# Editing a minibinder against a PIN domain-containing protein

The target, a PIN domain-containing protein from Actinomycetota: MTAGPLLLYLDQNYLSGIAKGKPAFRELEPVLRAAVAAGAVAVPESAVHHAESAPRPDLGLLELLRELSGGLRLPDEPDAAGRAIVRRLQSTIAAEHPGRQARPGDRADLRALAVALPRCRLVTCDAFMADVVRRTRLDLRHRAELYTGRRADVHRLRERLAALAPESARW

The starting minibinder, 85 residues long: MTIEEFLKKFDEAEETDEAKEVYYDLSEKIFDEIFDKFKLTPEEYEKNEAFQELQKIREEFFQAESKEEMKKLFEAAIELYEKYF

Here is the predicted structure of the unmutated complex.
């Protein structure tokens, strides 16, 4: 960890929850925005965000993300570490969930994790992928903290962000 | 995969990016074995000396620009493995 903000990867589910004002996300949003404004956290964009938002630009998710990121982006393509992550996750899914049909969401999640896990201290992802990452210990290996869209995890992220910028927690 | 098989794959890699992939696979093997040997928990694993040594090699390997540099770090990872296993 160098000086500077911690990187937080927000998946489309988190962005959607914030944009729609869902209960736990309503409480998260002001703390998140304060942490970003204080320079404690940075929220990068990814190629996955752009690809996933392209079918529904009316939802405003890219605009919300741009407000948080200020244009900061993760690499468009995984490097060697990211490719090793994808291989490990794919082999684990195949071994432990052999009847699972591949879904477009799975591919997007793997691509996102490939660039986010090596670079972001805080990572949101869906519960299935979070379970696979934890079973492989790739979160521990890369020192990434995982948060799912479950209410308890959204609250846990809010508390984590508030601790990074204590003065922001008063908002 | 065995340590000797990892070393052979590393030596056969002609590009630095391919060599890095072999290292990351080896590093994951070592991490899993350290985790199991010391019965590490998610709450305290970062304090473990073997893990800290492995992570330092990883950080240097990520910054390496030549295969010669990477080979020294690859050998350091093997030495770490032999120290604990």

The target site is rich in positive charge, with R83, R87, R88 and R141 on helices and R119, R121, R137 and R143 in loops. Target A80, A81, A84, P118 and L140 supply nonpolar surface. The binder meets this site with helices 2, 3 and 4.

All structures and outcomes here are computational predictions, not assay results. Each step edits the current lead, meaning the best binder design so far.

## Step 1: Y45F

Problem: Binder Y45, on helix 3, rests against target L140 and hydrogen-bonds to its backbone. How would Y45F change the interaction?

Solution: It is predicted to weaken it, so Y45 stays. No reliable pose emerges. Phenylalanine keeps the ring but lacks the hydroxyl, suggesting that the hydrogen bond matters here.

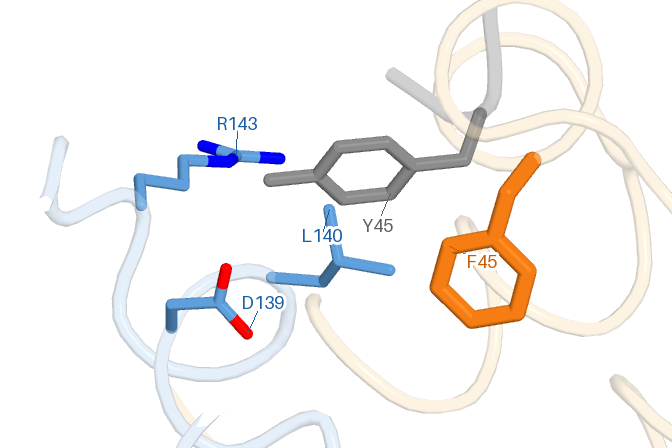
Y45F near target D139, L140 and R143, with the old side chain gray, the new one orange and target residues blue. Throughout, dashed lines are the polar contacts of just the one model drawn; only those that persist from model to model count as bonds in the text.

## Step 2: F35R/R58Q

Problem: Binder F35 (helix 2) contacts target R137 and L140. Binder R58 (helix 4) lies against target R141 and hydrogen-bonds to H142. Should we expect F35R/R58Q to improve binding?

Solution: No, expect a decline; the pair is dropped. The binder's placement becomes uncertain. Arginine beside target R137 may be repelled, but this step cannot separate the edits.

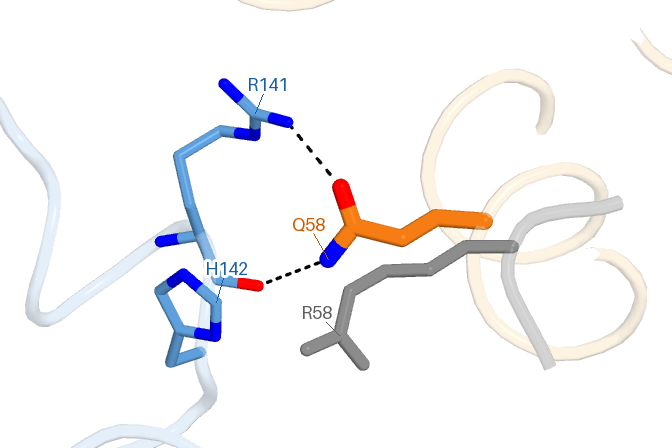
R58Q with target R141 and H142.

## Step 3: E21N

Problem: Binder E21, on helix 2, touches target A80 and R83 and forms salt bridges with R83 and R87. Is E21N any cause for concern?

Solution: Yes, binding is predicted to worsen, so E21 remains. The variant has no dependable pose, probably because shorter, neutral asparagine cannot sustain those bridges.

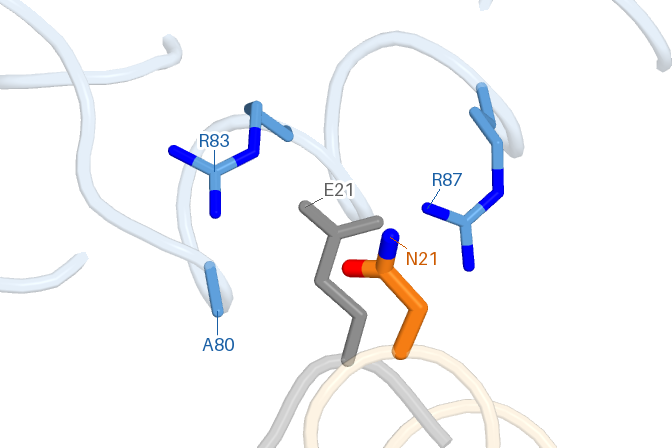
E21N with target A80, R83 and R87.

## Step 4: F35L/D36E

Problem: On binder helix 2, F35 contacts target R137 and L140, while D36 pairs with target R137. Is the F35L/D36E variant a stronger binder than the current lead?

Solution: No, it is predicted to be far weaker and is discarded. Its position is unresolved. Losing the ring, lengthening the acid, or both could be responsible.

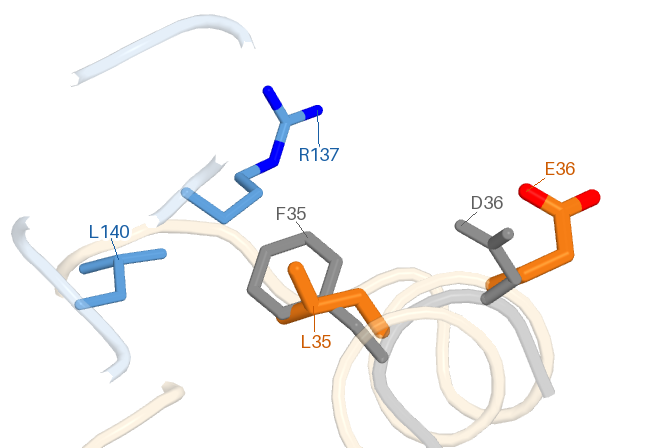
F35L/D36E with target R137 and L140.

## Step 5: D17E

Problem: Binder D17, on helix 2, forms a salt bridge with target R83. Say whether D17E hurts or helps binding.

Solution: Neither, by prediction, so D17 stays. Glutamate keeps the bridge and adds a hydrogen bond to the backbone of target A80. Either acid seems to serve.

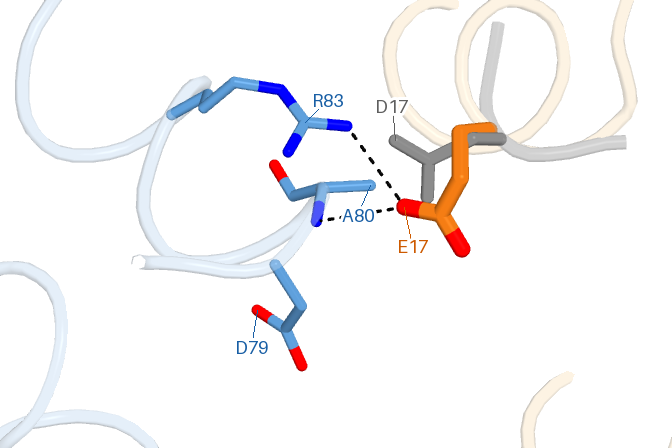
D17E with target D79, A80 and R83.

## Step 6: K56D

Problem: Binder K56, on helix 4, has no lasting target contact. True or false: the K56D variant binds less tightly than the current lead.

Solution: False; it is predicted to bind more tightly and becomes the current lead. D56 also lacks a lasting contact, though binder E46 now nestles against target R143. Reversing the charge plausibly improves long-range attraction to this positive site.

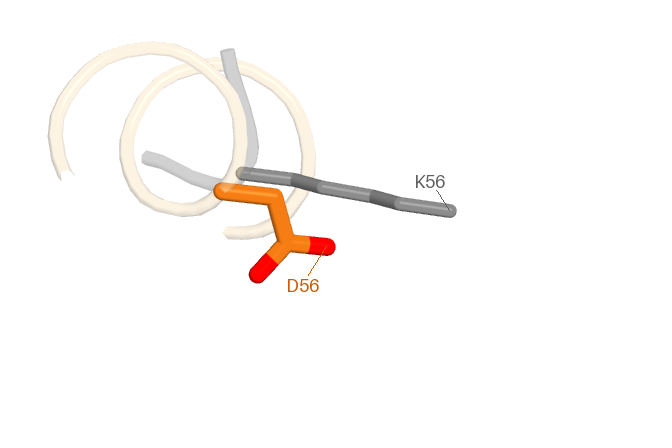
K56D, with no target residue near enough to draw.

## Step 7: D32Q

Problem: Binder D32, on helix 2, forms salt bridges with target R88 and R137. How would D32Q change the interaction?

Solution: It is predicted to weaken it greatly, so D32 stays. No convincing pose is found. Glutamine can hydrogen-bond but is neutral, so these arginines probably need a charged partner.

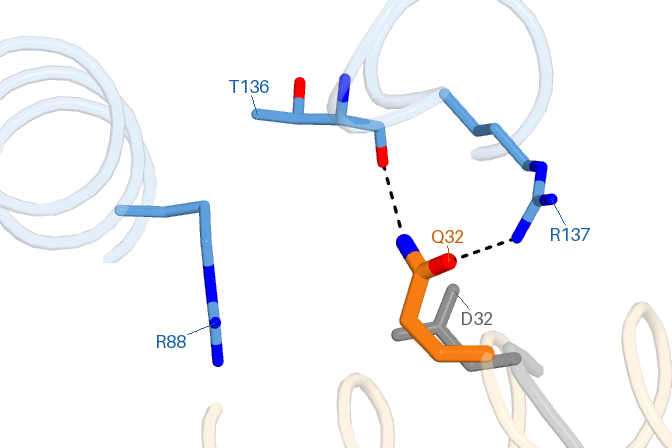
D32Q with target R88, T136 and R137.

## Step 8: Q55P

Problem: Binder Q55, on helix 4, hydrogen-bonds to target R141. If we introduce Q55P, should we expect improvement?

Solution: No, expect a decline; the edit is dropped. The complex cannot be modelled reliably. Proline lacks the backbone NH that helices use for hydrogen bonding and likely distorts helix 4.

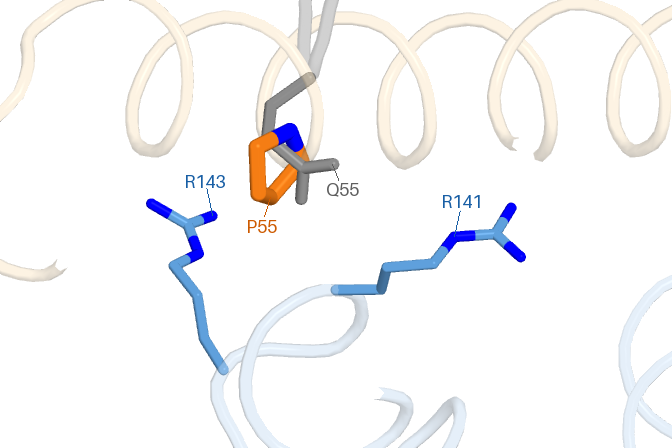
Q55P with target R141 and R143.

## Step 9: R58Q

Problem: Binder R58, on helix 4, sits near target R141 and hydrogen-bonds to H142. Is R58Q alone any cause for concern?

Solution: No, it is predicted to enhance binding, and it joins K56D in the current lead. Q58 hydrogen-bonds to target R141 instead of H142, apparently turning repulsion into a favorable contact. This points to F35R as the trouble in step 2, although that variant also lacks K56D.

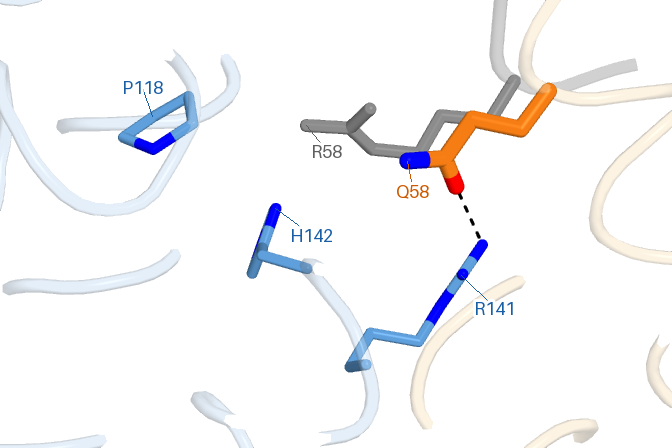
R58Q with target P118, R141 and H142.

## Step 10: F35V

Problem: Binder F35, on helix 2, lies against target R137 and L140. Is the F35V variant a stronger binder than the current lead?

Solution: No, predicted binding is far weaker, so F35 stays. The variant finds no clear placement. Valine is nonpolar but probably too short to replace the ring, and it suits helices less well.

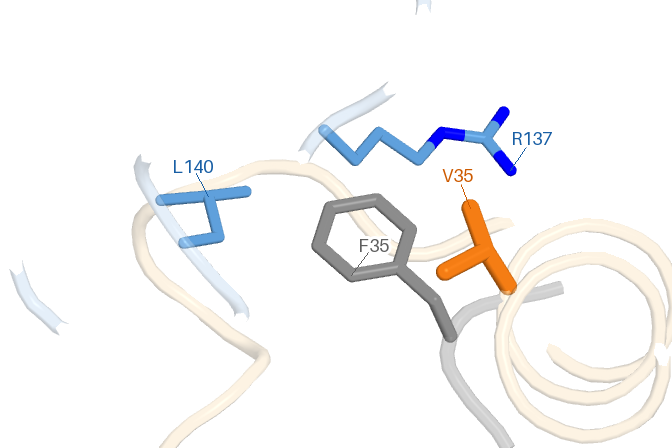
F35V with target R137 and L140.

## Step 11: S66T

Problem: Binder S66 sits in a loop without persistent target contact. Say whether S66T hurts or helps binding.

Solution: Neither is predicted, and S66 is retained. Threonine makes no persistent contact either, so the target presumably has little chance to sense the added methyl group.

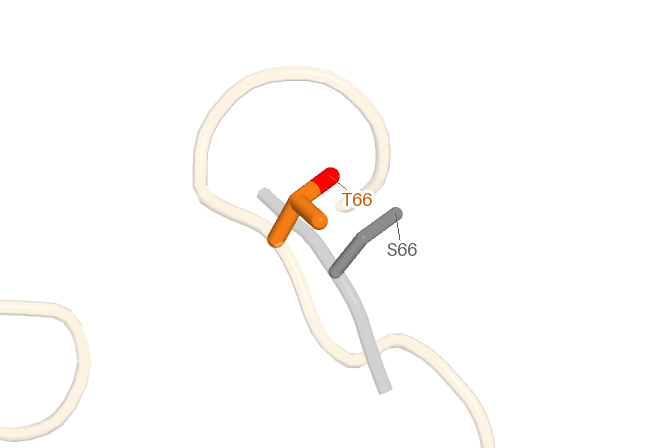
S66T, with no target residue close enough to show.

## Step 12: K47E

Problem: Binder K47, on helix 3, has no regular target partner. True or false: the K47E variant binds less tightly than the current lead.

Solution: False; computed binding is roughly equal, so K47 stays. E47 finds no partner either. Charge reversal does not help everywhere, and the contacts do not explain the contrast with K56D.

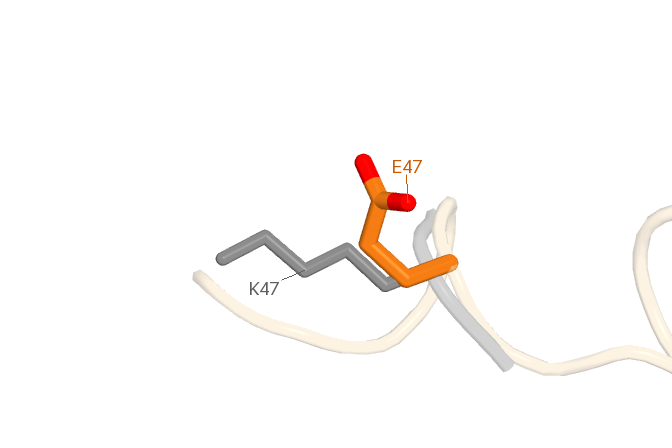
K47E, with no target residue near enough to draw.

## Step 13: Y24F

Problem: Binder Y24, on helix 2, rests on target A80 and A81. How would Y24F change the interaction?

Solution: No real change is predicted, so Y24 remains. Phenylalanine covers the same alanines, suggesting that the hydroxyl is dispensable here.

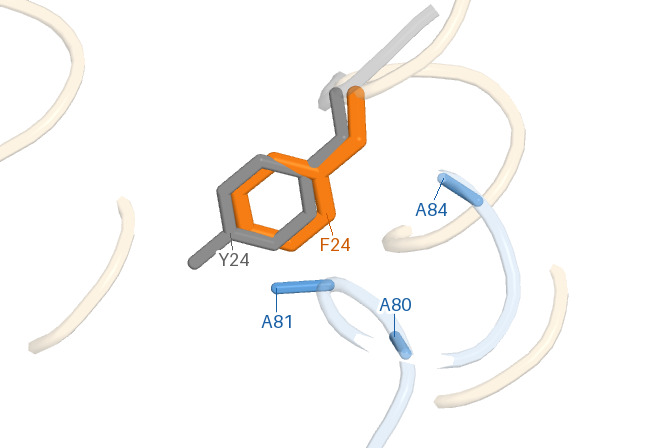
Y24F with target A80, A81 and A84.

## Step 14: F31L/Q55G

Problem: Binder F31 (helix 2) contacts target R137, L140 and R141. Binder Q55 (helix 4) hydrogen-bonds to target R141 and touches R143. Should we expect F31L/Q55G to improve binding?

Solution: No, expect a steep decline; neither edit is kept. No trustworthy pose results. Leucine may cover less surface and glycine may loosen the helix, but their effects are entangled.

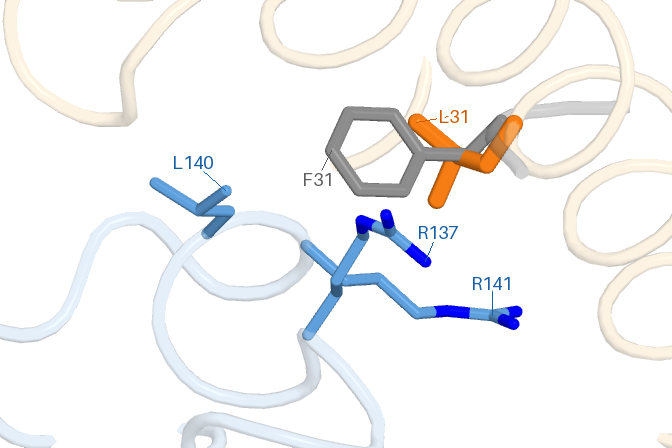
F31L with target R137, L140 and R141.

## Step 15: E28R/F35Y

Problem: On binder helix 2, E28 forms a salt bridge with target R88, and F35 contacts target R137 and L140. Is E28R/F35Y any cause for concern?

Solution: Yes, binding is predicted to worsen sharply, and both edits are dropped. The pose is uncertain. Binder R28 probably repels target R88, though tyrosine's added hydroxyl could also interfere.

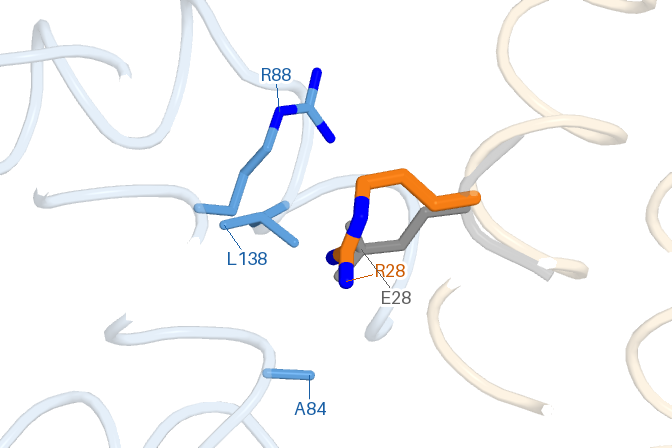
E28R, laid onto the earlier design's pose, with target A84, R88 and L138.

## Step 16: F35S

Problem: The ring of binder F35, on helix 2, meets target R137 and L140. Is the F35S variant a stronger binder than the current lead?

Solution: No, it is modelled as far weaker, so F35 stays. Serine touches target R137 but not L140, and binder Y45 loses its hydrogen bond to that leucine's backbone. Every variant replacing F35 fares worse, suggesting that a large, wholly nonpolar ring fits best.

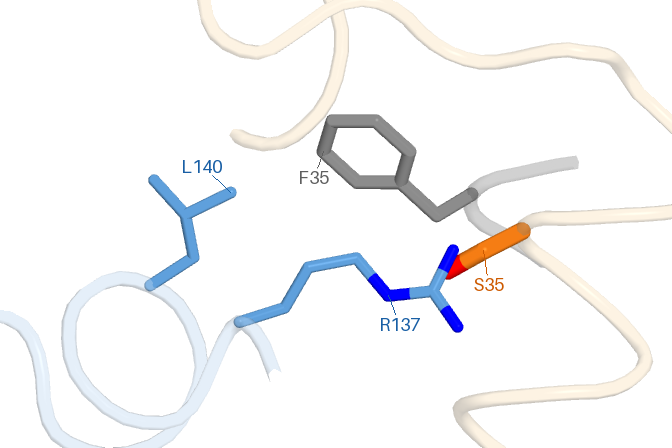
F35S with target R137 and L140.

## Step 17: F31L

Problem: Binder F31, on helix 2, sits against target R137, L140 and R141. Say whether F31L alone hurts or helps binding.

Solution: It is predicted to hurt badly, so F31 stays. No reliable placement emerges; leucine probably cannot match the ring's broad, flat face. This edit could by itself account for step 14, leaving the effect of Q55G unknown.

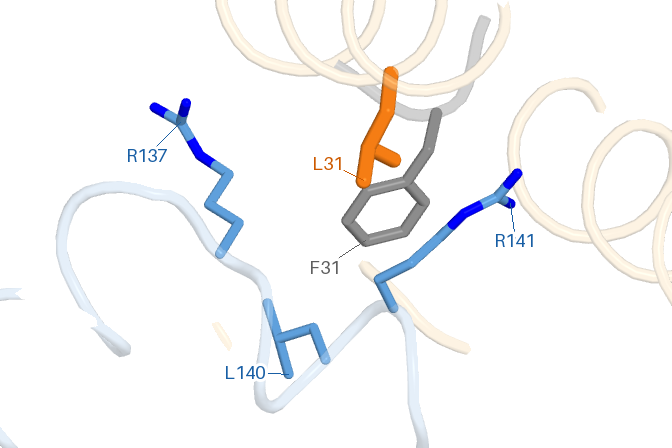
F31L with target R137, L140 and R141.

## Step 18: E12A/Q55V

Problem: Binder E12 (helix 1) has no lasting target contact. Binder Q55 (helix 4) hydrogen-bonds to target R141 and touches R143. True or false: the E12A/Q55V variant binds less tightly than the current lead.

Solution: False; it is predicted to bind far more tightly and becomes the current lead. A12 makes no lasting contact, while V55 touches target R143 and gives up the hydrogen bond.

The pose shifts. Binder E28 now leans on target R88, binder F35 reaches target R141, and the backbone of binder Q52 hydrogen-bonds to target R143. Binder S27 loses its hydrogen bond to target R141, and binder F31 leaves target R137 and L140. Valine may let helix 4 settle differently, but neither edit is tested alone.

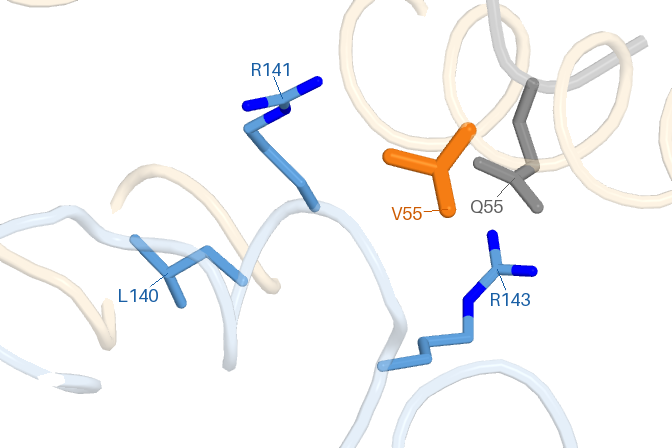
Q55V with target L140, R141 and R143.

## The resulting design

The best design overall carries E12A/Q55V/K56D/R58Q: MTIEEFLKKFDAAEETDEAKEVYYDLSEKIFDEIFDKFKLTPEEYEKNEAFQELVDIQEEFFQAESKEEMKKLFEAAIELYEKYF

It is predicted to bind far better than the starting design, and its interface is modelled with confidence.

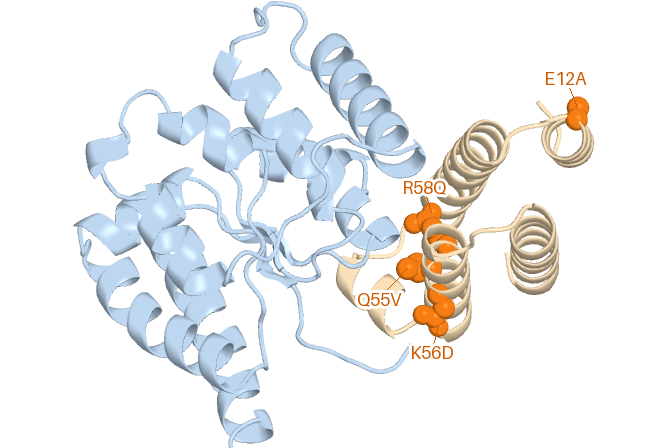
The whole final complex, with the target pale blue, the binder pale orange and side chains that differ from the start as orange spheres.

## What this target wants

The predictions favor acids along binder helix 2. E21 faces target R83 and R87, while binder E28 and D32 face target R88. Single edits support keeping E21 and D32, and either acid works at position 17.

They also favor phenylalanine at binder positions 31 and 35, against the patch formed by target R137, L140 and R141. Binder position 24 accepts tyrosine or phenylalanine. Tyrosine is preferred at 45 in the starting design, although its contacts are absent from the final interface.

On binder helix 4, the favored combination is V55 (introduced with A12), neutral, polar Q58 and acidic D56. In the final model, Q58 hydrogen-bonds to the backbone of target R141, and D56 forms a salt bridge with target R143. Unedited binder E59 pairs with target R121 and R143, and binder F62 covers target A81, P118 and R119.

The predictions argue against neutralizing the bridging acids, shrinking the central rings, placing positive charge beside the target's arginines, or putting proline into helix 4.